Interviewer: The target is a bacterial carrier domain-containing protein: MNKKKFLNEIEEIIEVDAETLSGDELLEDLEDWDSLAVMGFIAMVDRQFSMTLDAEKIGQCKSVNDLCGLLGDKVSK

The starting antibody Fv is: VH: QVQLQESGAEVMKPGASVKISCKATGYDIKTRYMEWMKQRPGGGLEYIGEINPKKGTTYYNEKFKGKATFTADTSSNTAYMQLSSLTSEDSAVYYCARSLHSQYYWGQGTTLTVSS VL: DIELTQSPATLSVTPGDSVSLSCRASQSVYRYLHWYQQKSHEPPRLLIKYASELASGIPSRFSGSGSGTDFTLSINSVETEDFGMYFCGQVFDDPDTFGGGTKLEIK

Predicted complex (target, then binder):
Amino acid sequence: MNKKKFLNEIEEIIEVDAETLSGDELLEDLEDWDSLAVMGFIAMVDRQFSMTLDAEKIGQCKSVNDLCGLLGDKVSK
Amino acid sequence: QVQLQESGAEVMKPGASVKISCKATGYDIKTRYMEWMKQRPGGGLEYIGEINPKKGTTYYNEKFKGKATFTADTSSNTAYMQLSSLTSEDSAVYYCARSLHSQYYWGQGTTLTVSS
Amino acid sequence: DIELTQSPATLSVTPGDSVSLSCRASQSVYRYLHWYQQKSHEPPRLLIKYASELASGIPSRFSGSGSGTDFTLSINSVETEDFGMYFCGQVFDDPDTFGGGTKLEIK
């Protein structure tokens, strides 16, 4: 999956317009990146990719690019 | 209720250009990608590409680069596709669809006939 | 491009029968596969999103299963309004692609 398509999954979770995210954003600066968003991300990745992520691993992420990195080679770029 | 209303059927001569419109109601086109598809008679669907109406950024399937051009007018909540240098191979039904990585809503289709 | 192969090309059934339609991807699309219904002279209608999630307003006799490369659309007890064309489409990677379709027709 290309990065644009994966970023759009995150954009839908936090309810922002398409192409709002570039990947460089710090998660601490995203007002809508809260505990509900983290649970939504875990659920989306489990449902779409059959991957189990835990909140601690996500909590170690600093940027949106770090979230993409959790998917490894399933997300290109 | 989300609805996509396309412009009416077109009969065109080879070499001409045509512009198909897709007016959205029930949502703001700035929030979502708009996708375009082609369906030939008795044939399958082909993805032409997409536009982000807010930013004007586009993606084109390589097969349609130079053939299709997407624009949008966010003030009228309308997306457009222009097809250039028409040939008989462009005769098809063209659909717009709202993109969320899953195509929830389709326009009613615009039939294009290219004949000499 | 990711190719989607649908089978069978045509399926002839009597109302009340249960049927399964197949879609096979040339590479894994995980669960990024949608199913559409198209009746004559109508646009496609979304039935199933993300392999198994029923779209809004779609009857529960429709269901989807599978992930990766092998996907199935099931119709439990076909009704007369179900006859028409069925397409799968993948949105995992660009360009989006569609299967060639399965025609569901009355026997």

Designer: All structures and binding changes discussed here are computed predictions, not laboratory measurements.

Interviewer: Numbering each chain sequentially, the first trial swaps heavy S to K at position 99. What happens?

Designer: It is predicted to be very helpful and becomes the reference. Serine has no steady contact, and lysine sits near the target's like-charged K5, which hardly explains the gain. The benefit may be indirect: new hydrogen bonds link heavy H101, heavy S102 and light Y32 to target E12, E9 and Q48, respectively.

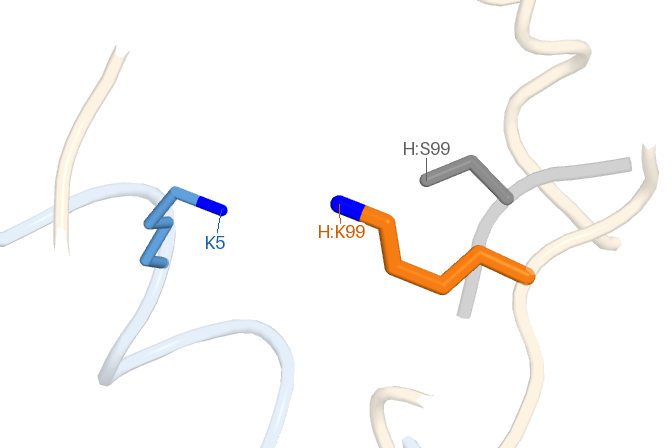
Heavy S to K at position 99 beside target K5, with the old side chain gray, the new orange and the target blue. Only one of the repeated predictions is pictured each time, with dashes for its possible hydrogen bonds; a bond that most other predictions lack is treated as absent in the text.

Interviewer: And light R to Y at position 31?

Designer: That is expected to hurt, so arginine stays. Tyrosine rests against target R47 and Q48 but loses arginine's hydrogen bond to the R47 backbone, which packing apparently cannot replace.

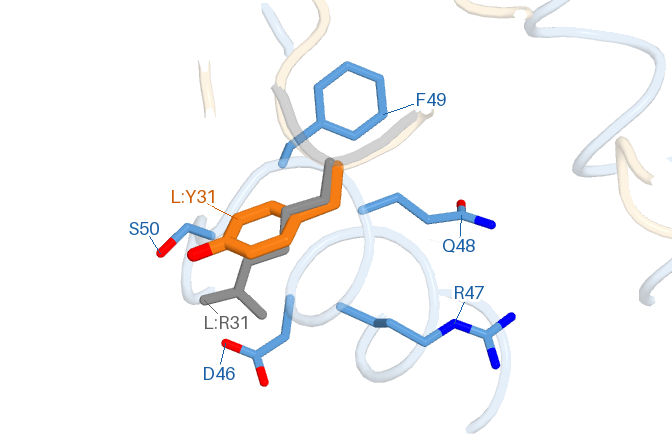
Light R to Y at position 31, with target R47 and Q48.

Interviewer: What about light Y to R at position 32 with D to N at position 96?

Designer: The pair is expected to help and is carried forward. Light R32 keeps tyrosine's packing against target M1, Q48 and F49, while a salt bridge replaces the hydrogen bond to E9. Light N96 trades a salt bridge with target K5 for a hydrogen bond. Heavy K99 also pairs with target E9, so better charge matching there may explain the gain.

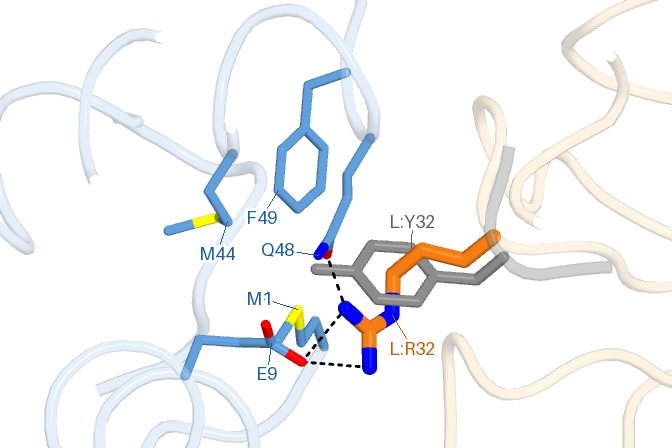
Light Y to R at position 32, with target M1, E9, Q48 and F49.

Interviewer: Heavy T to S at position 31, plus light N to D at position 96?

Designer: These are predicted to be harmless, without benefit, so the reference stands. Heavy position 31 bonds to target A18 through its backbone, which serine preserves. Light D96 regains its salt bridge with target K5 to little apparent effect, hinting that light R32 drives the previous gain.

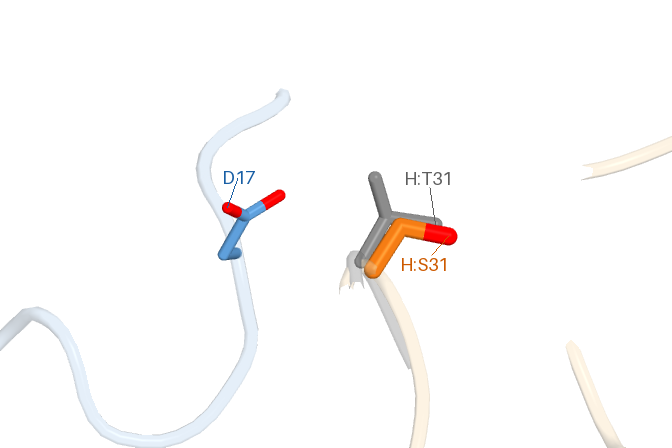
Heavy T to S at position 31, with target D17.

Interviewer: How does light D to R at position 94 fare?

Designer: It is predicted to be very harmful and is dropped. Aspartate hydrogen-bonds to target N2 and pairs with K5. Arginine would plausibly repel that lysine, though the modelled complex is too uncertain to place it.

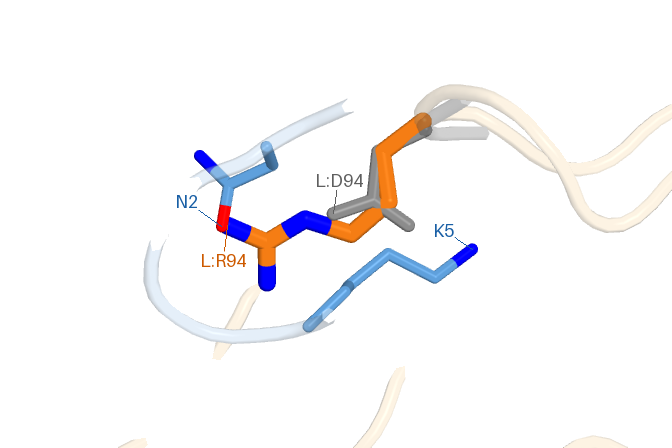
Light D to R at position 94, with target N2 and K5.

Interviewer: Next come heavy N to A at position 52, heavy L to Y at position 100 and light L to S at position 54.

Designer: Together they are predicted to be helpful, and all join the reference. Heavy A52 gives up hydrogen bonds to target A18 and E19 but still touches E19. Where leucine has no steady contact in the previous reference, heavy Y100 lies against target E12 and E15 and hydrogen-bonds to E15. Light position 54 stays off the target. Tyrosine's ring and hydroxyl are a plausible source of the gain, but no swap is isolated.

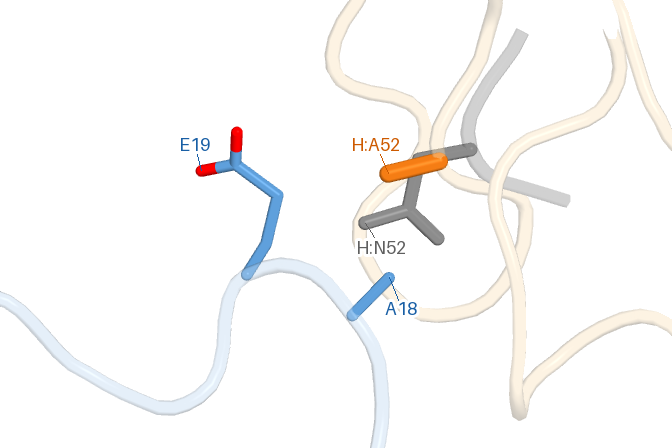
Heavy N to A at position 52, with target A18 and E19.

Interviewer: Light Y to T at position 30, with N to R at position 96?

Designer: This is expected to hurt badly, and neither is kept. In the reference, light Y30 leans on target F49 and K74, and light N96 hydrogen-bonds to target K5. The new arrangement cannot be modelled reliably; lost ring packing or a positive charge near that lysine could be responsible.

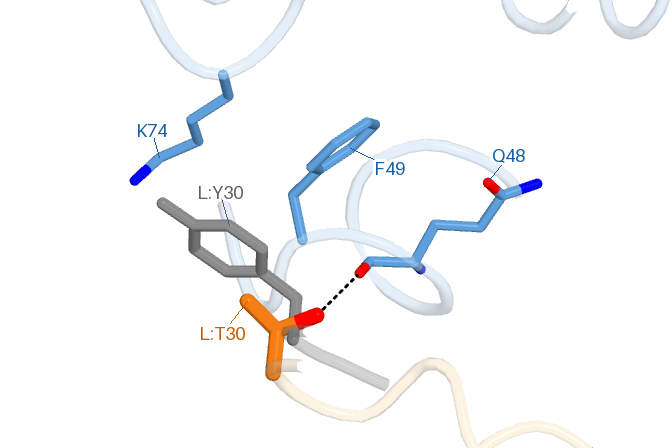
Light Y to T at position 30, with target Q48, F49 and K74.

Interviewer: What of heavy T to S at position 57, heavy H to F at position 101 and light R to K at position 32?

Designer: The set is predicted to be neutral, leaving the reference unchanged. Heavy S57 hydrogen-bonds to target E19. Heavy F101 loses histidine's bond to target E15 but keeps its own backbone bond to E12 and reaches I13. Light K32 packs less yet retains the salt bridge with target E9, suggesting either positive side chain serves.

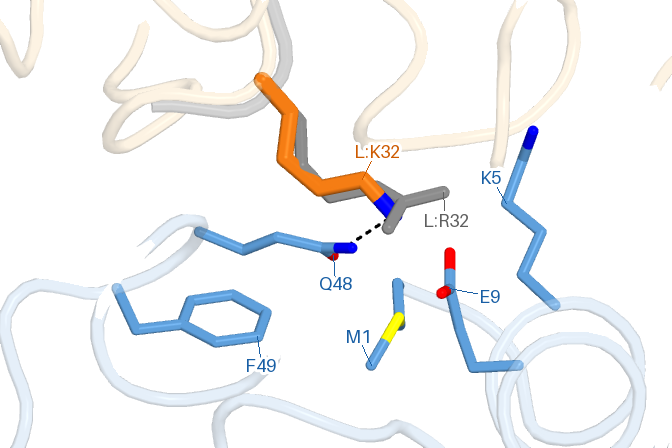
Light R to K at position 32, with target K5, E9 and Q48.

Interviewer: And light Y to R at position 30 with Y to G at position 50?

Designer: They are predicted to be very harmful, so both tyrosines stay. The swaps remove one ring from target F49 and K74 and another from R47 and Q48. With no trustworthy structure, lost packing is only a likely cause.

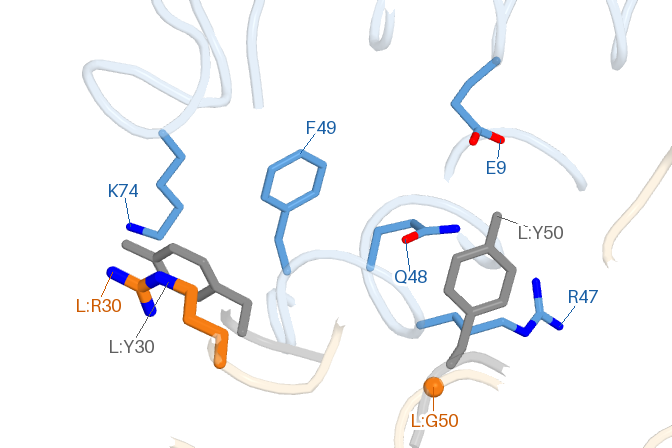
Light Y to R at position 30 and Y to G at position 50, with target R47, Q48, F49 and K74.

Interviewer: Heavy Y to K at position 33, alongside light D to W at position 93?

Designer: That combination is expected to hurt greatly and is discarded. Heavy K33 forms a salt bridge with target E19 but loses tyrosine's packing against K4, and heavy E50 loses its bridge to that lysine. Light position 93 only grazes the target either way, so disruption around target K4 seems the likelier cause.

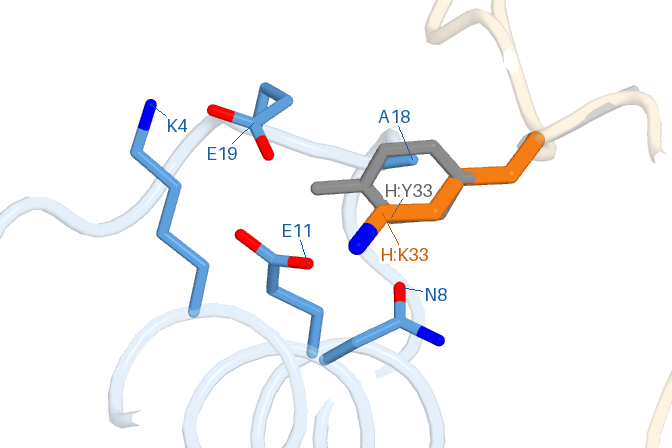
Heavy Y to K at position 33, with target K4, N8, A18 and E19.

Interviewer: What if heavy Y to K at position 33 comes with light R to W at position 32?

Designer: This too is predicted to be very harmful, and the reference holds. Target K4 again loses its contacts with heavy positions 33, 50 and 59. Light W32 packs broadly but cannot form a salt bridge with target E9. The shared swap is suspect, although it is never tried alone.

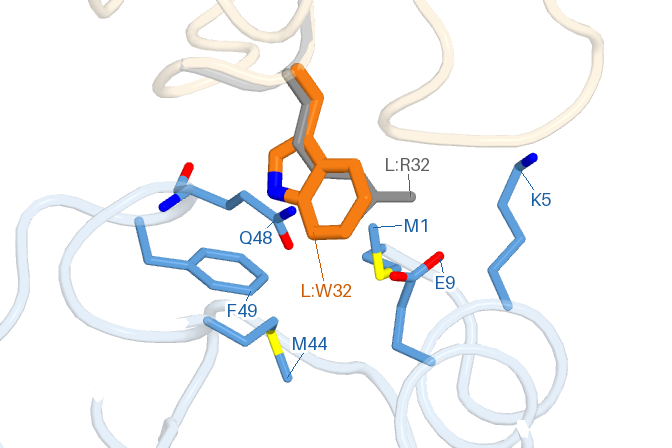
Light R to W at position 32, with target M1, E9, Q48 and F49.

Interviewer: Now heavy R to Y at position 32, heavy Y to F at position 59 and light D to P at position 94?

Designer: They are expected to hurt severely, and none is retained. Heavy Y32 loses the salt bridge to target E15. Heavy F59, lacking the hydroxyl, lets go of target E19 and K4. Light P94 touches target N2 but cannot pair with K4 and K5 as aspartate does. Any of these polar losses could matter.

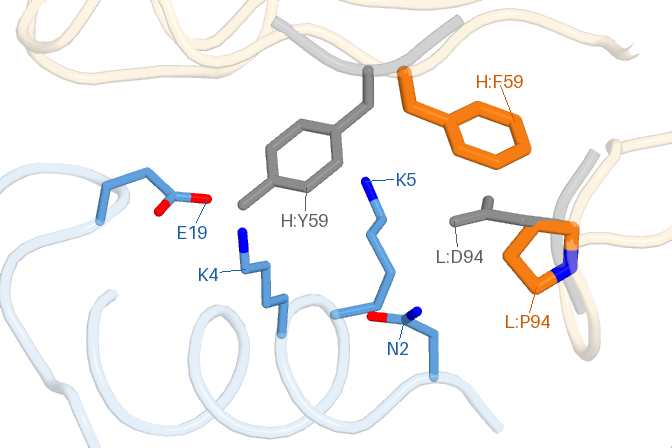
Light D to P at position 94 and heavy Y to F at position 59, with target N2, K4, K5 and E19.

Interviewer: How about heavy K to R at position 54, heavy T to H at position 57 and light D to I at position 93?

Designer: These are predicted to be harmless but no improvement, so the reference remains. Heavy R54 preserves the salt bridge with target D17, heavy H57 adds a hydrogen bond to target E19, and light I93 settles against target M1. Contacts lost elsewhere may offset the additions.

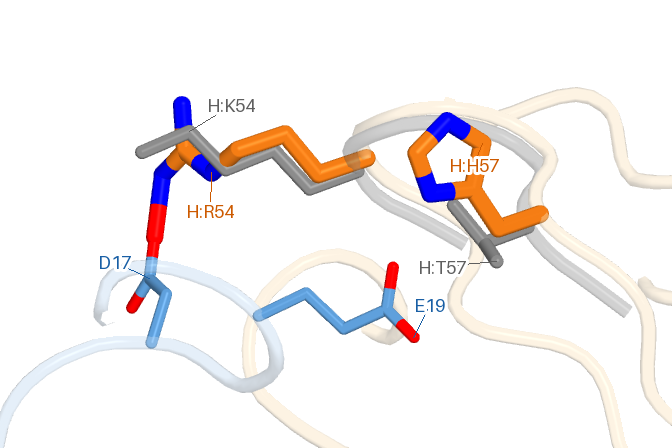
Heavy K to R at position 54 and T to H at position 57, with target D17 and E19.

Interviewer: Heavy K to T at position 54, with Y to R at position 59?

Designer: Expected to hurt considerably, this pair is set aside. Short, neutral heavy T54 loses the salt bridge with target D17. Heavy R59 loses target E19 and brings positive charge to K4, whose bridge to heavy E50 disappears. Poorer charge matching at either site may be the reason.

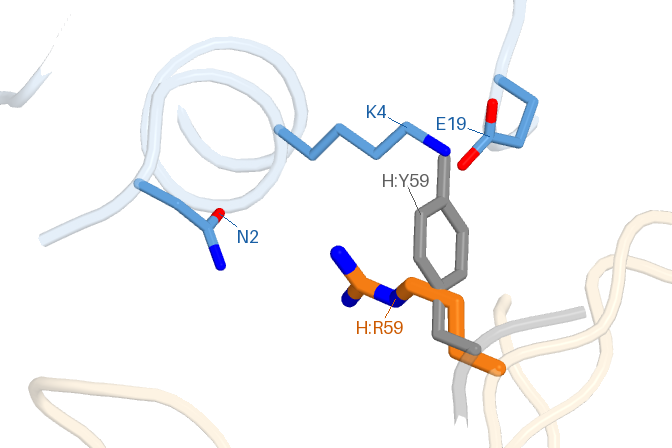
Heavy Y to R at position 59, with target N2, K4 and E19.

Interviewer: And light Y to P at position 50?

Designer: It is predicted to be neutral and is not adopted. Tyrosine lies against target R47 and Q48 and hydrogen-bonds to Q48; proline only brushes them, while light A51 picks up contact with target R47. This ring seems dispensable, which points toward light Y30 in the earlier double tyrosine swap, though glycine may carry its own cost.

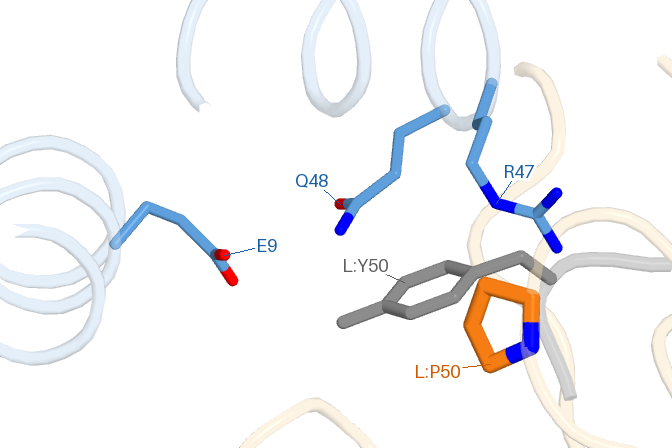
Light Y to P at position 50, with target E9, R47 and Q48.

Interviewer: Which design comes out best?

Designer: The one from the sixth trial, predicted to bind far better than the start. It carries heavy A52, K99 and Y100 with light R32, S54 and N96: VH: QVQLQESGAEVMKPGASVKISCKATGYDIKTRYMEWMKQRPGGGLEYIGEIAPKKGTTYYNEKFKGKATFTADTSSNTAYMQLSSLTSEDSAVYYCARKYHSQYYWGQGTTLTVSS VL: DIELTQSPATLSVTPGDSVSLSCRASQSVYRRLHWYQQKSHEPPRLLIKYASESASGIPSRFSGSGSGTDFTLSINSVETEDFGMYFCGQVFDDPNTFGGGTKLEIK

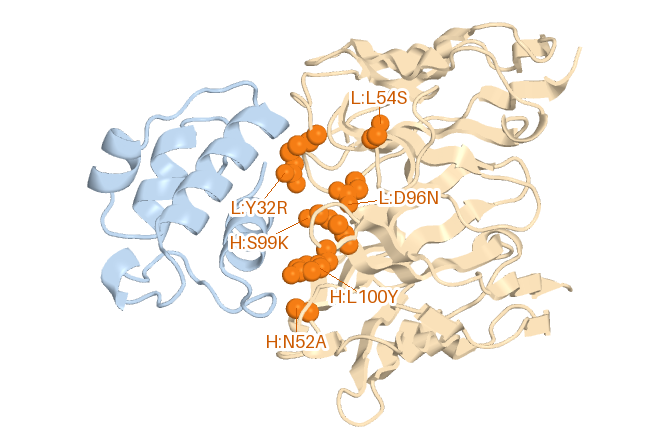
The final complex, with the target pale blue, the binder pale orange and changed side chains as orange spheres.

Interviewer: What does this target want from a binder?

Designer: The predictions favor matching charge locally. Target E9, E12, E15 and D17 suit positive side chains at heavy positions 32, 54 and 99 and light position 32, with heavy K99 the clearest single gain. Target K4 and K5 suit acidic heavy E50 and light D94, with asparagine or aspartate at light position 96.

They also favor light R31 for its bond to the target backbone and, on evidence from combined swaps, tyrosines for packing or hydrogen bonding at heavy positions 33, 59 and 100 and light position 30. Heavy position 57 and light position 50 appear more tolerant. They argue against stripping the ring from light position 30, or placing positive charge toward target K4 and K5 at heavy positions 33 and 59 or light positions 94 and 96.